Nanobody mutations against a bacterial carrier domain-containing protein

Target, a bacterial carrier domain-containing protein: MTDAEILTLMQSSLDEVAPGWSKDVKELAPSVKFRDMNVDSVQIMEMVGIIEEQVDVQFADEDLATISKVGDMLALIKKVTA

Starting nanobody, numbered sequentially along the chain: QVKLEESGGGSVQTGGSLRLTCAASGRISSRLVVGWFRQAPGKEREFVSGIWLSSGRTGYADSVKGRFTISRDNAKNTVDLQMNSLKPEDTAIYYCAARYVFFGDNREEDYVYWGQGTQVTVSS

Structure prediction before any mutation:
Amino acid sequence: MTDAEILTLMQSSLDEVAPGWSKDVKELAPSVKFRDMNVDSVQIMEMVGIIEEQVDVQFADEDLATISKVGDMLALIKKVTA
Amino acid sequence: QVKLEESGGGSVQTGGSLRLTCAASGRISSRLVVGWFRQAPGKEREFVSGIWLSSGRTGYADSVKGRFTISRDNAKNTVDLQMNSLKPEDTAIYYCAARYVFFGDNREEDYVYWGQGTQVTVSS
């Protein structure tokens, strides 16, 4: 998947699980930290679940533990869908 | 939703042992980290121990290493804290809490589910 396709998937997943996520950020850019978004950790976990279903993978827990910003999730998705 | 309920608190003498149990109910995910926090009178709540439900990986605060052991039973959805060689400074309300495995640091603010707490009193 391209970076743009992955970011679109992340955005559509966030729109579903956390409709107000964009109130505090202008766009879903790689430098944006999940802790700076209007989301809680349950909503982040729900987003991850939608992504896993769409790309037919299950991310390792140790990989998820390293994620702090959008770019980290982008890199993980690229790694497992390559 | 996840509901956490602590049990096993009580009073013991210095050098004694207690075993706390955290029972989890509701939609339990293997991606939870279950931890114990404690708050002594007049002090800030502090991390005691945590366990990753999927891998069984554990962590301990320095003040309890070698004396406390955390364990899990995923079939029963319980997490236990075995507390040995108890000291008066271990006197506190002990809380079970859970967070998801995101973020590598173990910040209290990442814990989204909390129990009501159970009192542990260690007398001289």

All structures were computed rather than measured, so every effect on binding is a prediction.

1. R31→K changed a CDR1 arginine that lay against target M45 and L64, formed salt bridges with E52 and D61, and hydrogen-bonded to the F59 backbone. The design was inferior to the starting nanobody by the score. Lysine kept the packing and the E52 bridge but lost D61 and F59, probably because one amine cannot serve as many partners as a guanidinium group.

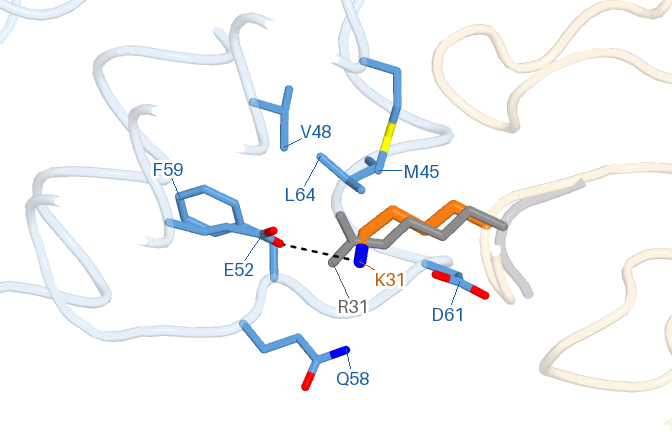
R31→K, with the old side chain in gray, the new in orange, and target residues including E52, F59 and D61 in blue. The close-ups each come from a single predicted structure, whose polar contacts are dashed; a bond that most other predictions lack is treated as absent in the text.

2. V101→I enlarged a CDR3 valine that touched target D61 and L64. By the score this design was superior, and it became the incumbent. Isoleucine kept both contacts, while binder F103 gained a backbone-to-backbone hydrogen bond with target I67. The extra carbon may have seated the loop more favorably.

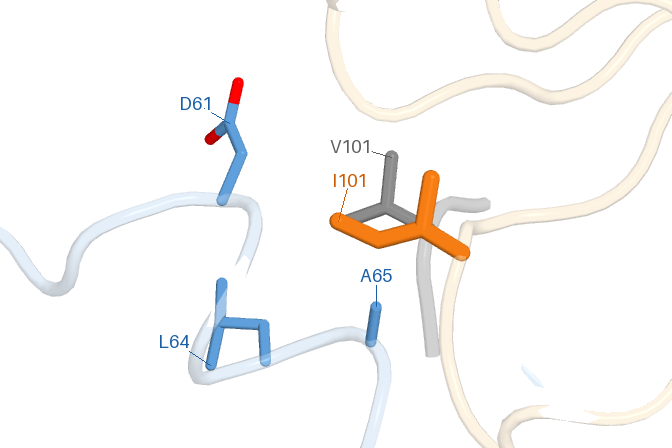
V101→I beside target D61, L64 and A65.

3. D105→L replaced a CDR3 aspartate that formed a salt bridge with target R35. The model rated the design far less likely to bind. Leucine found no lasting partner, and the bond between binder F103 and target I67 disappeared, suggesting that the charge pair had also helped position the loop.

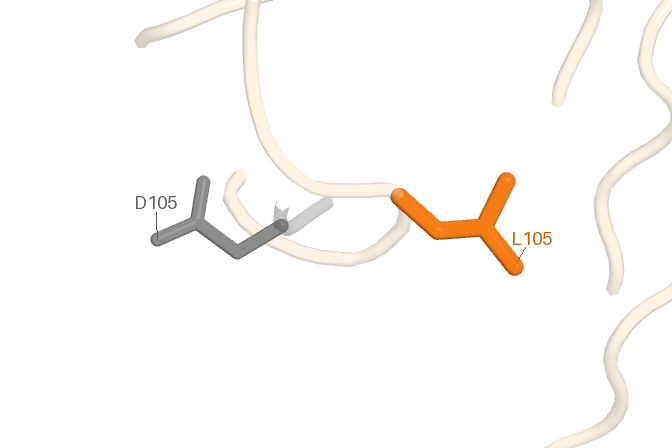
D105→L, with the previous binder superimposed on the new pose and no target residue near enough to draw.

4. Y100→I exchanged a CDR3 tyrosine that rested on target S41, V42 and M45. The result was far inferior by the score. Isoleucine retained S41 and M45 but traded V42 for I44. A branched aliphatic group probably covered this helical surface less well than a broad ring.

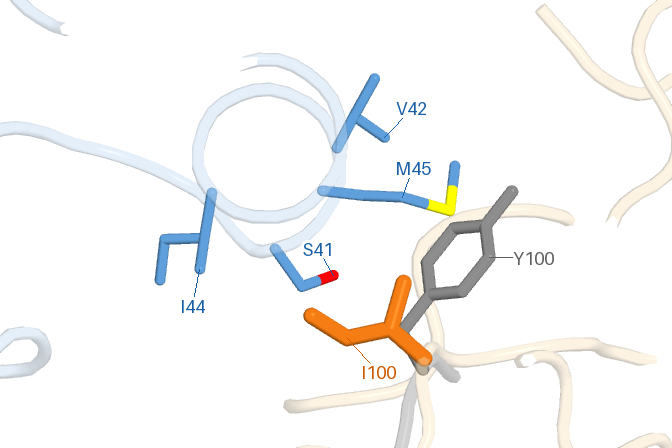
Y100→I with target S41, V42, I44 and M45.

5. Y100→H put a smaller, more polar ring in place of the same tyrosine over target S41, V42 and M45. This design was less likely to bind, by the model. Histidine touched all three residues and binder F102 gained target F34, but binder F103 lost its bond to target I67. The smaller ring seemed only a partial substitute.

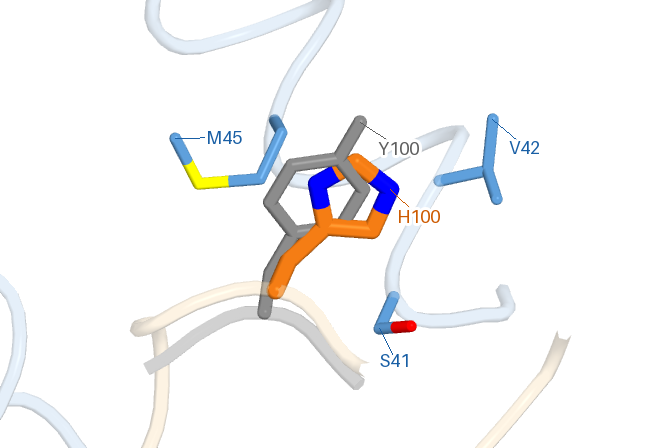
Y100→H against target S41, V42 and M45.

6. R31→T shortened the CDR1 residue that engaged target M45, E52, F59, D61 and L64. By the score, the design was greatly inferior to the incumbent. No reliable binding arrangement emerged, so new contacts could not be assigned. Together with the lysine result, this suggested that reach and positive charge both mattered near the two target acids.

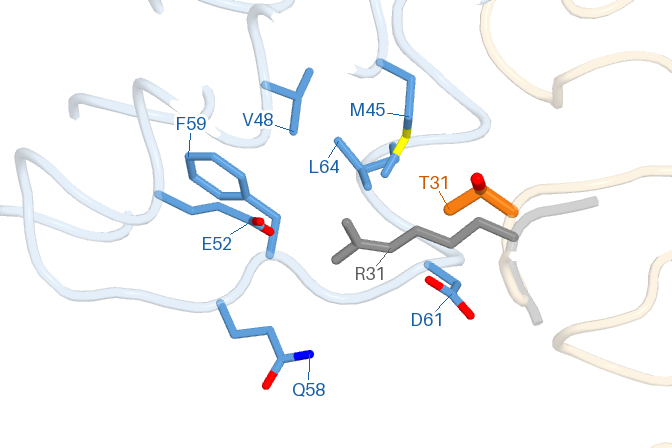
R31→T with target residues including M45, E52, D61 and L64.

7. Y100→N substituted a small amide for the CDR3 ring that covered target S41, V42 and M45. Binding became much less likely, by the model, which could not place the nanobody with confidence. All three replacements were consistent with a preference for a large aromatic side chain, since histidine cost the least.

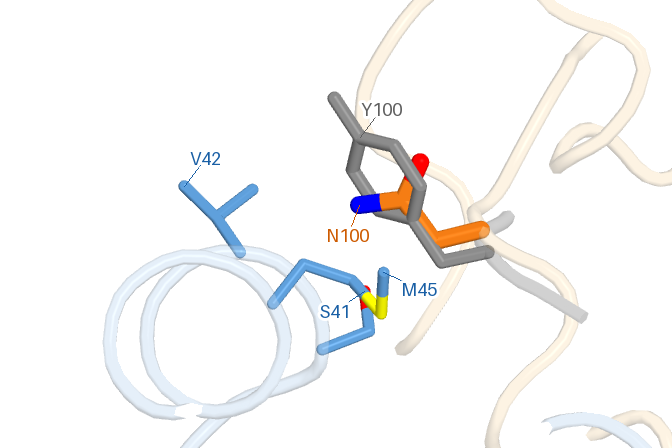
Y100→N near target S41, V42 and M45.

8. D110→N neutralized the other CDR3 aspartate paired with target R35. The design proved far inferior by the score, and the geometry of its complex was uncertain. Because asparagine nearly matches aspartate in size, the lost negative charge was the likely cause.

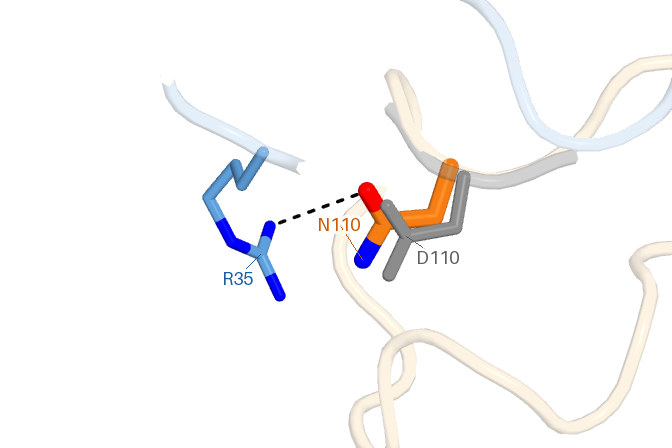
D110→N and target R35.

9. R107→E reversed the charge of a CDR3 arginine that lay against target R35, itself positive. The model judged the design less likely to bind. Glutamate only grazed R35, and binder F103 picked up target S41. The packing of the long arginine may have been worth more than relief from charge repulsion.

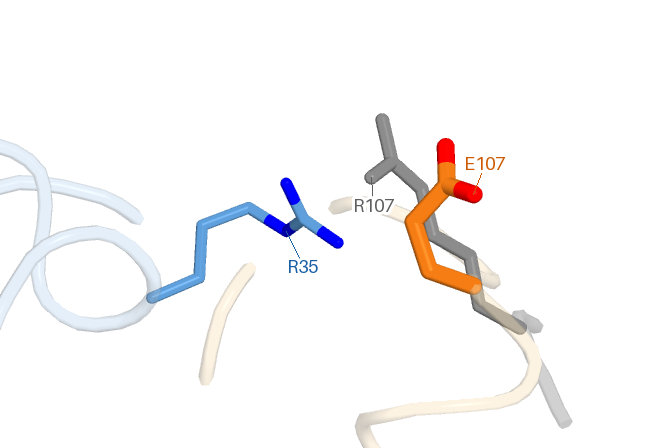
R107→E beside target R35.

10. F102→Y added a hydroxyl to a CDR3 phenylalanine set among target S41, I44, M45, V48 and L64. By the score the design was far inferior, and it yielded no dependable bound structure. This largely nonpolar patch probably offered too little room, or no hydrogen-bonding partner, for the hydroxyl.

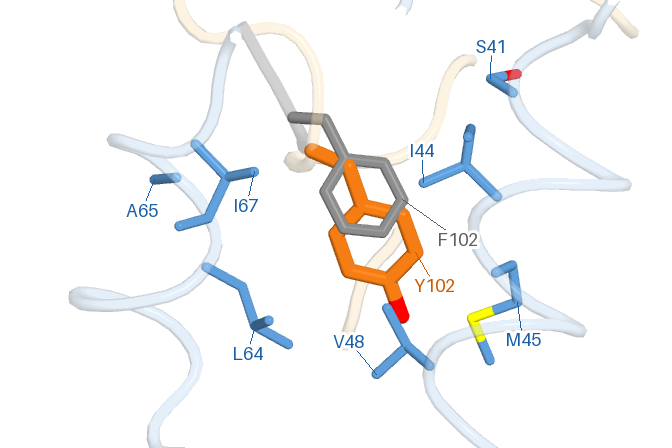
F102→Y among target residues including I44, M45, V48 and L64.

11. R99→F replaced a CDR3 arginine that had no persistent contact with the target. The design was inferior to the incumbent by the score. Phenylalanine only brushed target S41, which binder F103 now also touched. These contacts did not explain the decline.

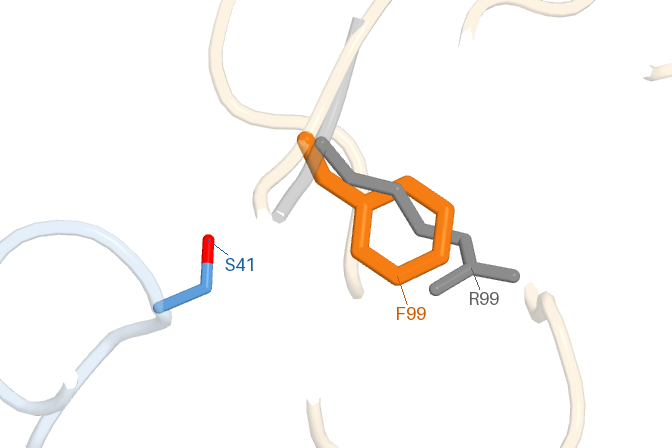
R99→F near target S41.

12. F102→W enlarged the CDR3 ring surrounded by target S41, I44, M45, V48 and L64. According to the model, this design was much less likely to bind. Tryptophan lost V48 while keeping the other contacts. As with tyrosine, the result suggested a site closely matched to the size and nonpolar character of phenylalanine.

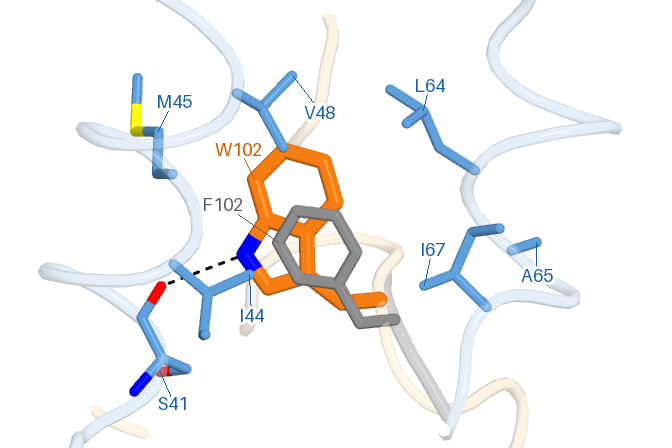
F102→W among target residues including I44, M45, V48 and L64.

13. G104→E added an acidic side chain at a CDR3 glycine whose backbone hydrogen-bonded to that of target A65. The design was far superior by the score and became the incumbent, carrying both V101→I and G104→E. Glutamate lay against target T66, and the A65 bond was no longer seen. The added contact surface, or a less flexible loop, may have accounted for the gain, as E104 formed no salt bridge with the target.

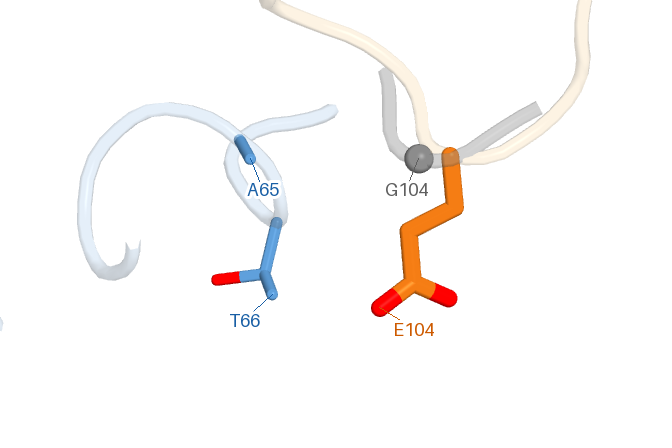
G104→E beside target A65 and T66.

14. V112→T introduced a hydroxyl at a CDR3 valine that contacted target D40 and V42. Relative to the new incumbent, the design was far less likely to bind, by the model. Threonine kept only V42. Binder F103 gained target S41 but lost S68 and its bond to I67, and binder E104 lost target T66. A nonpolar contact here may have steadied the rest of the loop.

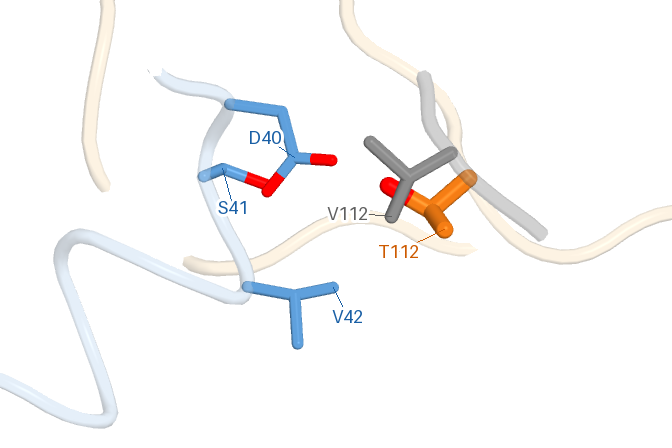
V112→T with target D40, S41 and V42.

15. I101→V restored the starting residue at a CDR3 position where isoleucine now touched target D61, L64 and A65. The reversion was far inferior by the score. Valine lost D61, and the backbone bond between binder F103 and target I67 vanished. This mirrored design 2 and supported the inference that isoleucine helped align the loop, with or without E104.

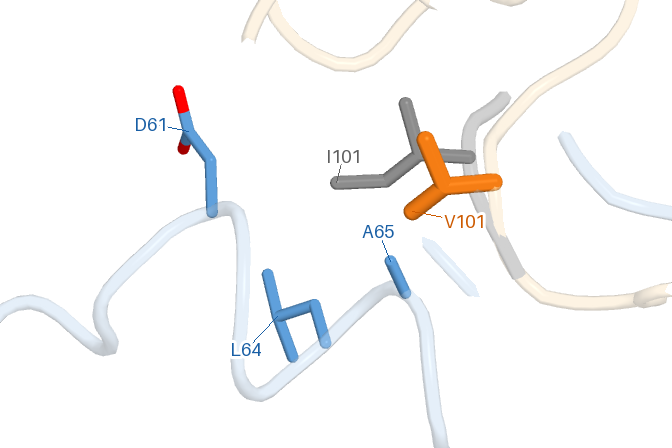
I101→V beside target D61, L64 and A65.

16. S54→M lengthened a CDR2 serine that sat against target D61. By the model, the design was much less likely to bind. Methionine still touched D61, but target I67 lost both its contact with binder F102 and its bond to binder F103. The added bulk may have shifted the nanobody enough to disturb CDR3.

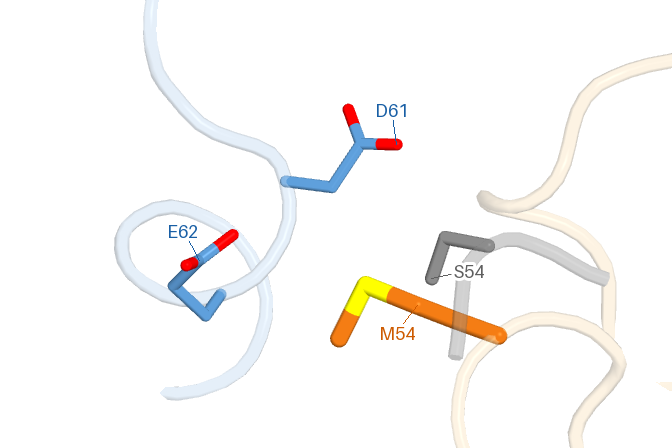
S54→M near target D61 and E62.

Design 13, carrying V101→I and G104→E, was the best overall. It was far superior to the starting nanobody by the score, and its interface was predicted with confidence.

Final sequence: QVKLEESGGGSVQTGGSLRLTCAASGRISSRLVVGWFRQAPGKEREFVSGIWLSSGRTGYADSVKGRFTISRDNAKNTVDLQMNSLKPEDTAIYYCAARYIFFEDNREEDYVYWGQGTQVTVSS

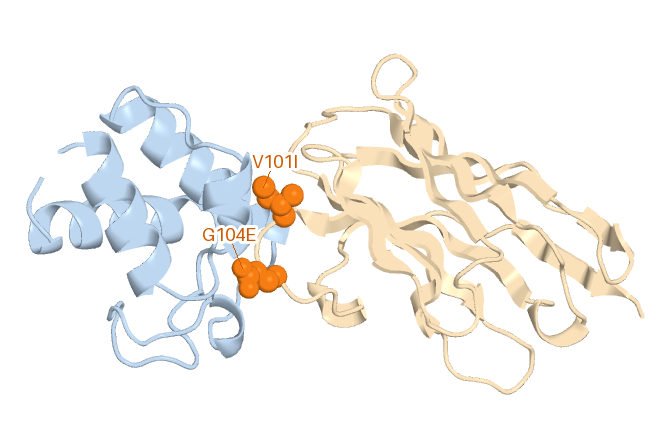
The final complex, with the target in pale blue, the nanobody in pale orange, and the side chains from V101→I and G104→E as orange spheres.

The predictions favored a binder with a nonpolar CDR3 center flanked by charge pairs. At the center, binder F102 suited the patch formed by target I44, M45, V48 and L64, while the large ring of Y100 covered target S41, V42 and M45. Binder F103, never itself mutated, touched target F34, R35, I44 and S68 and bonded to the I67 backbone. On the flanks, binder R31 paired with target E52 and D61, and binder D105 and D110 with target R35. Isoleucine was preferred to valine at binder position 101, and glutamate to glycine at 104, beside target T66.

The predictions disfavored smaller or nonaromatic residues at binder position 100, a larger or hydroxylated ring at 102, lysine or threonine at 31, and neutralizing either aspartate. At the edges they preferred a small serine to methionine at 54, nonpolar valine to threonine at 112, and arginine to either phenylalanine at 99 or glutamate at 107, even though R107 lay beside a like charge.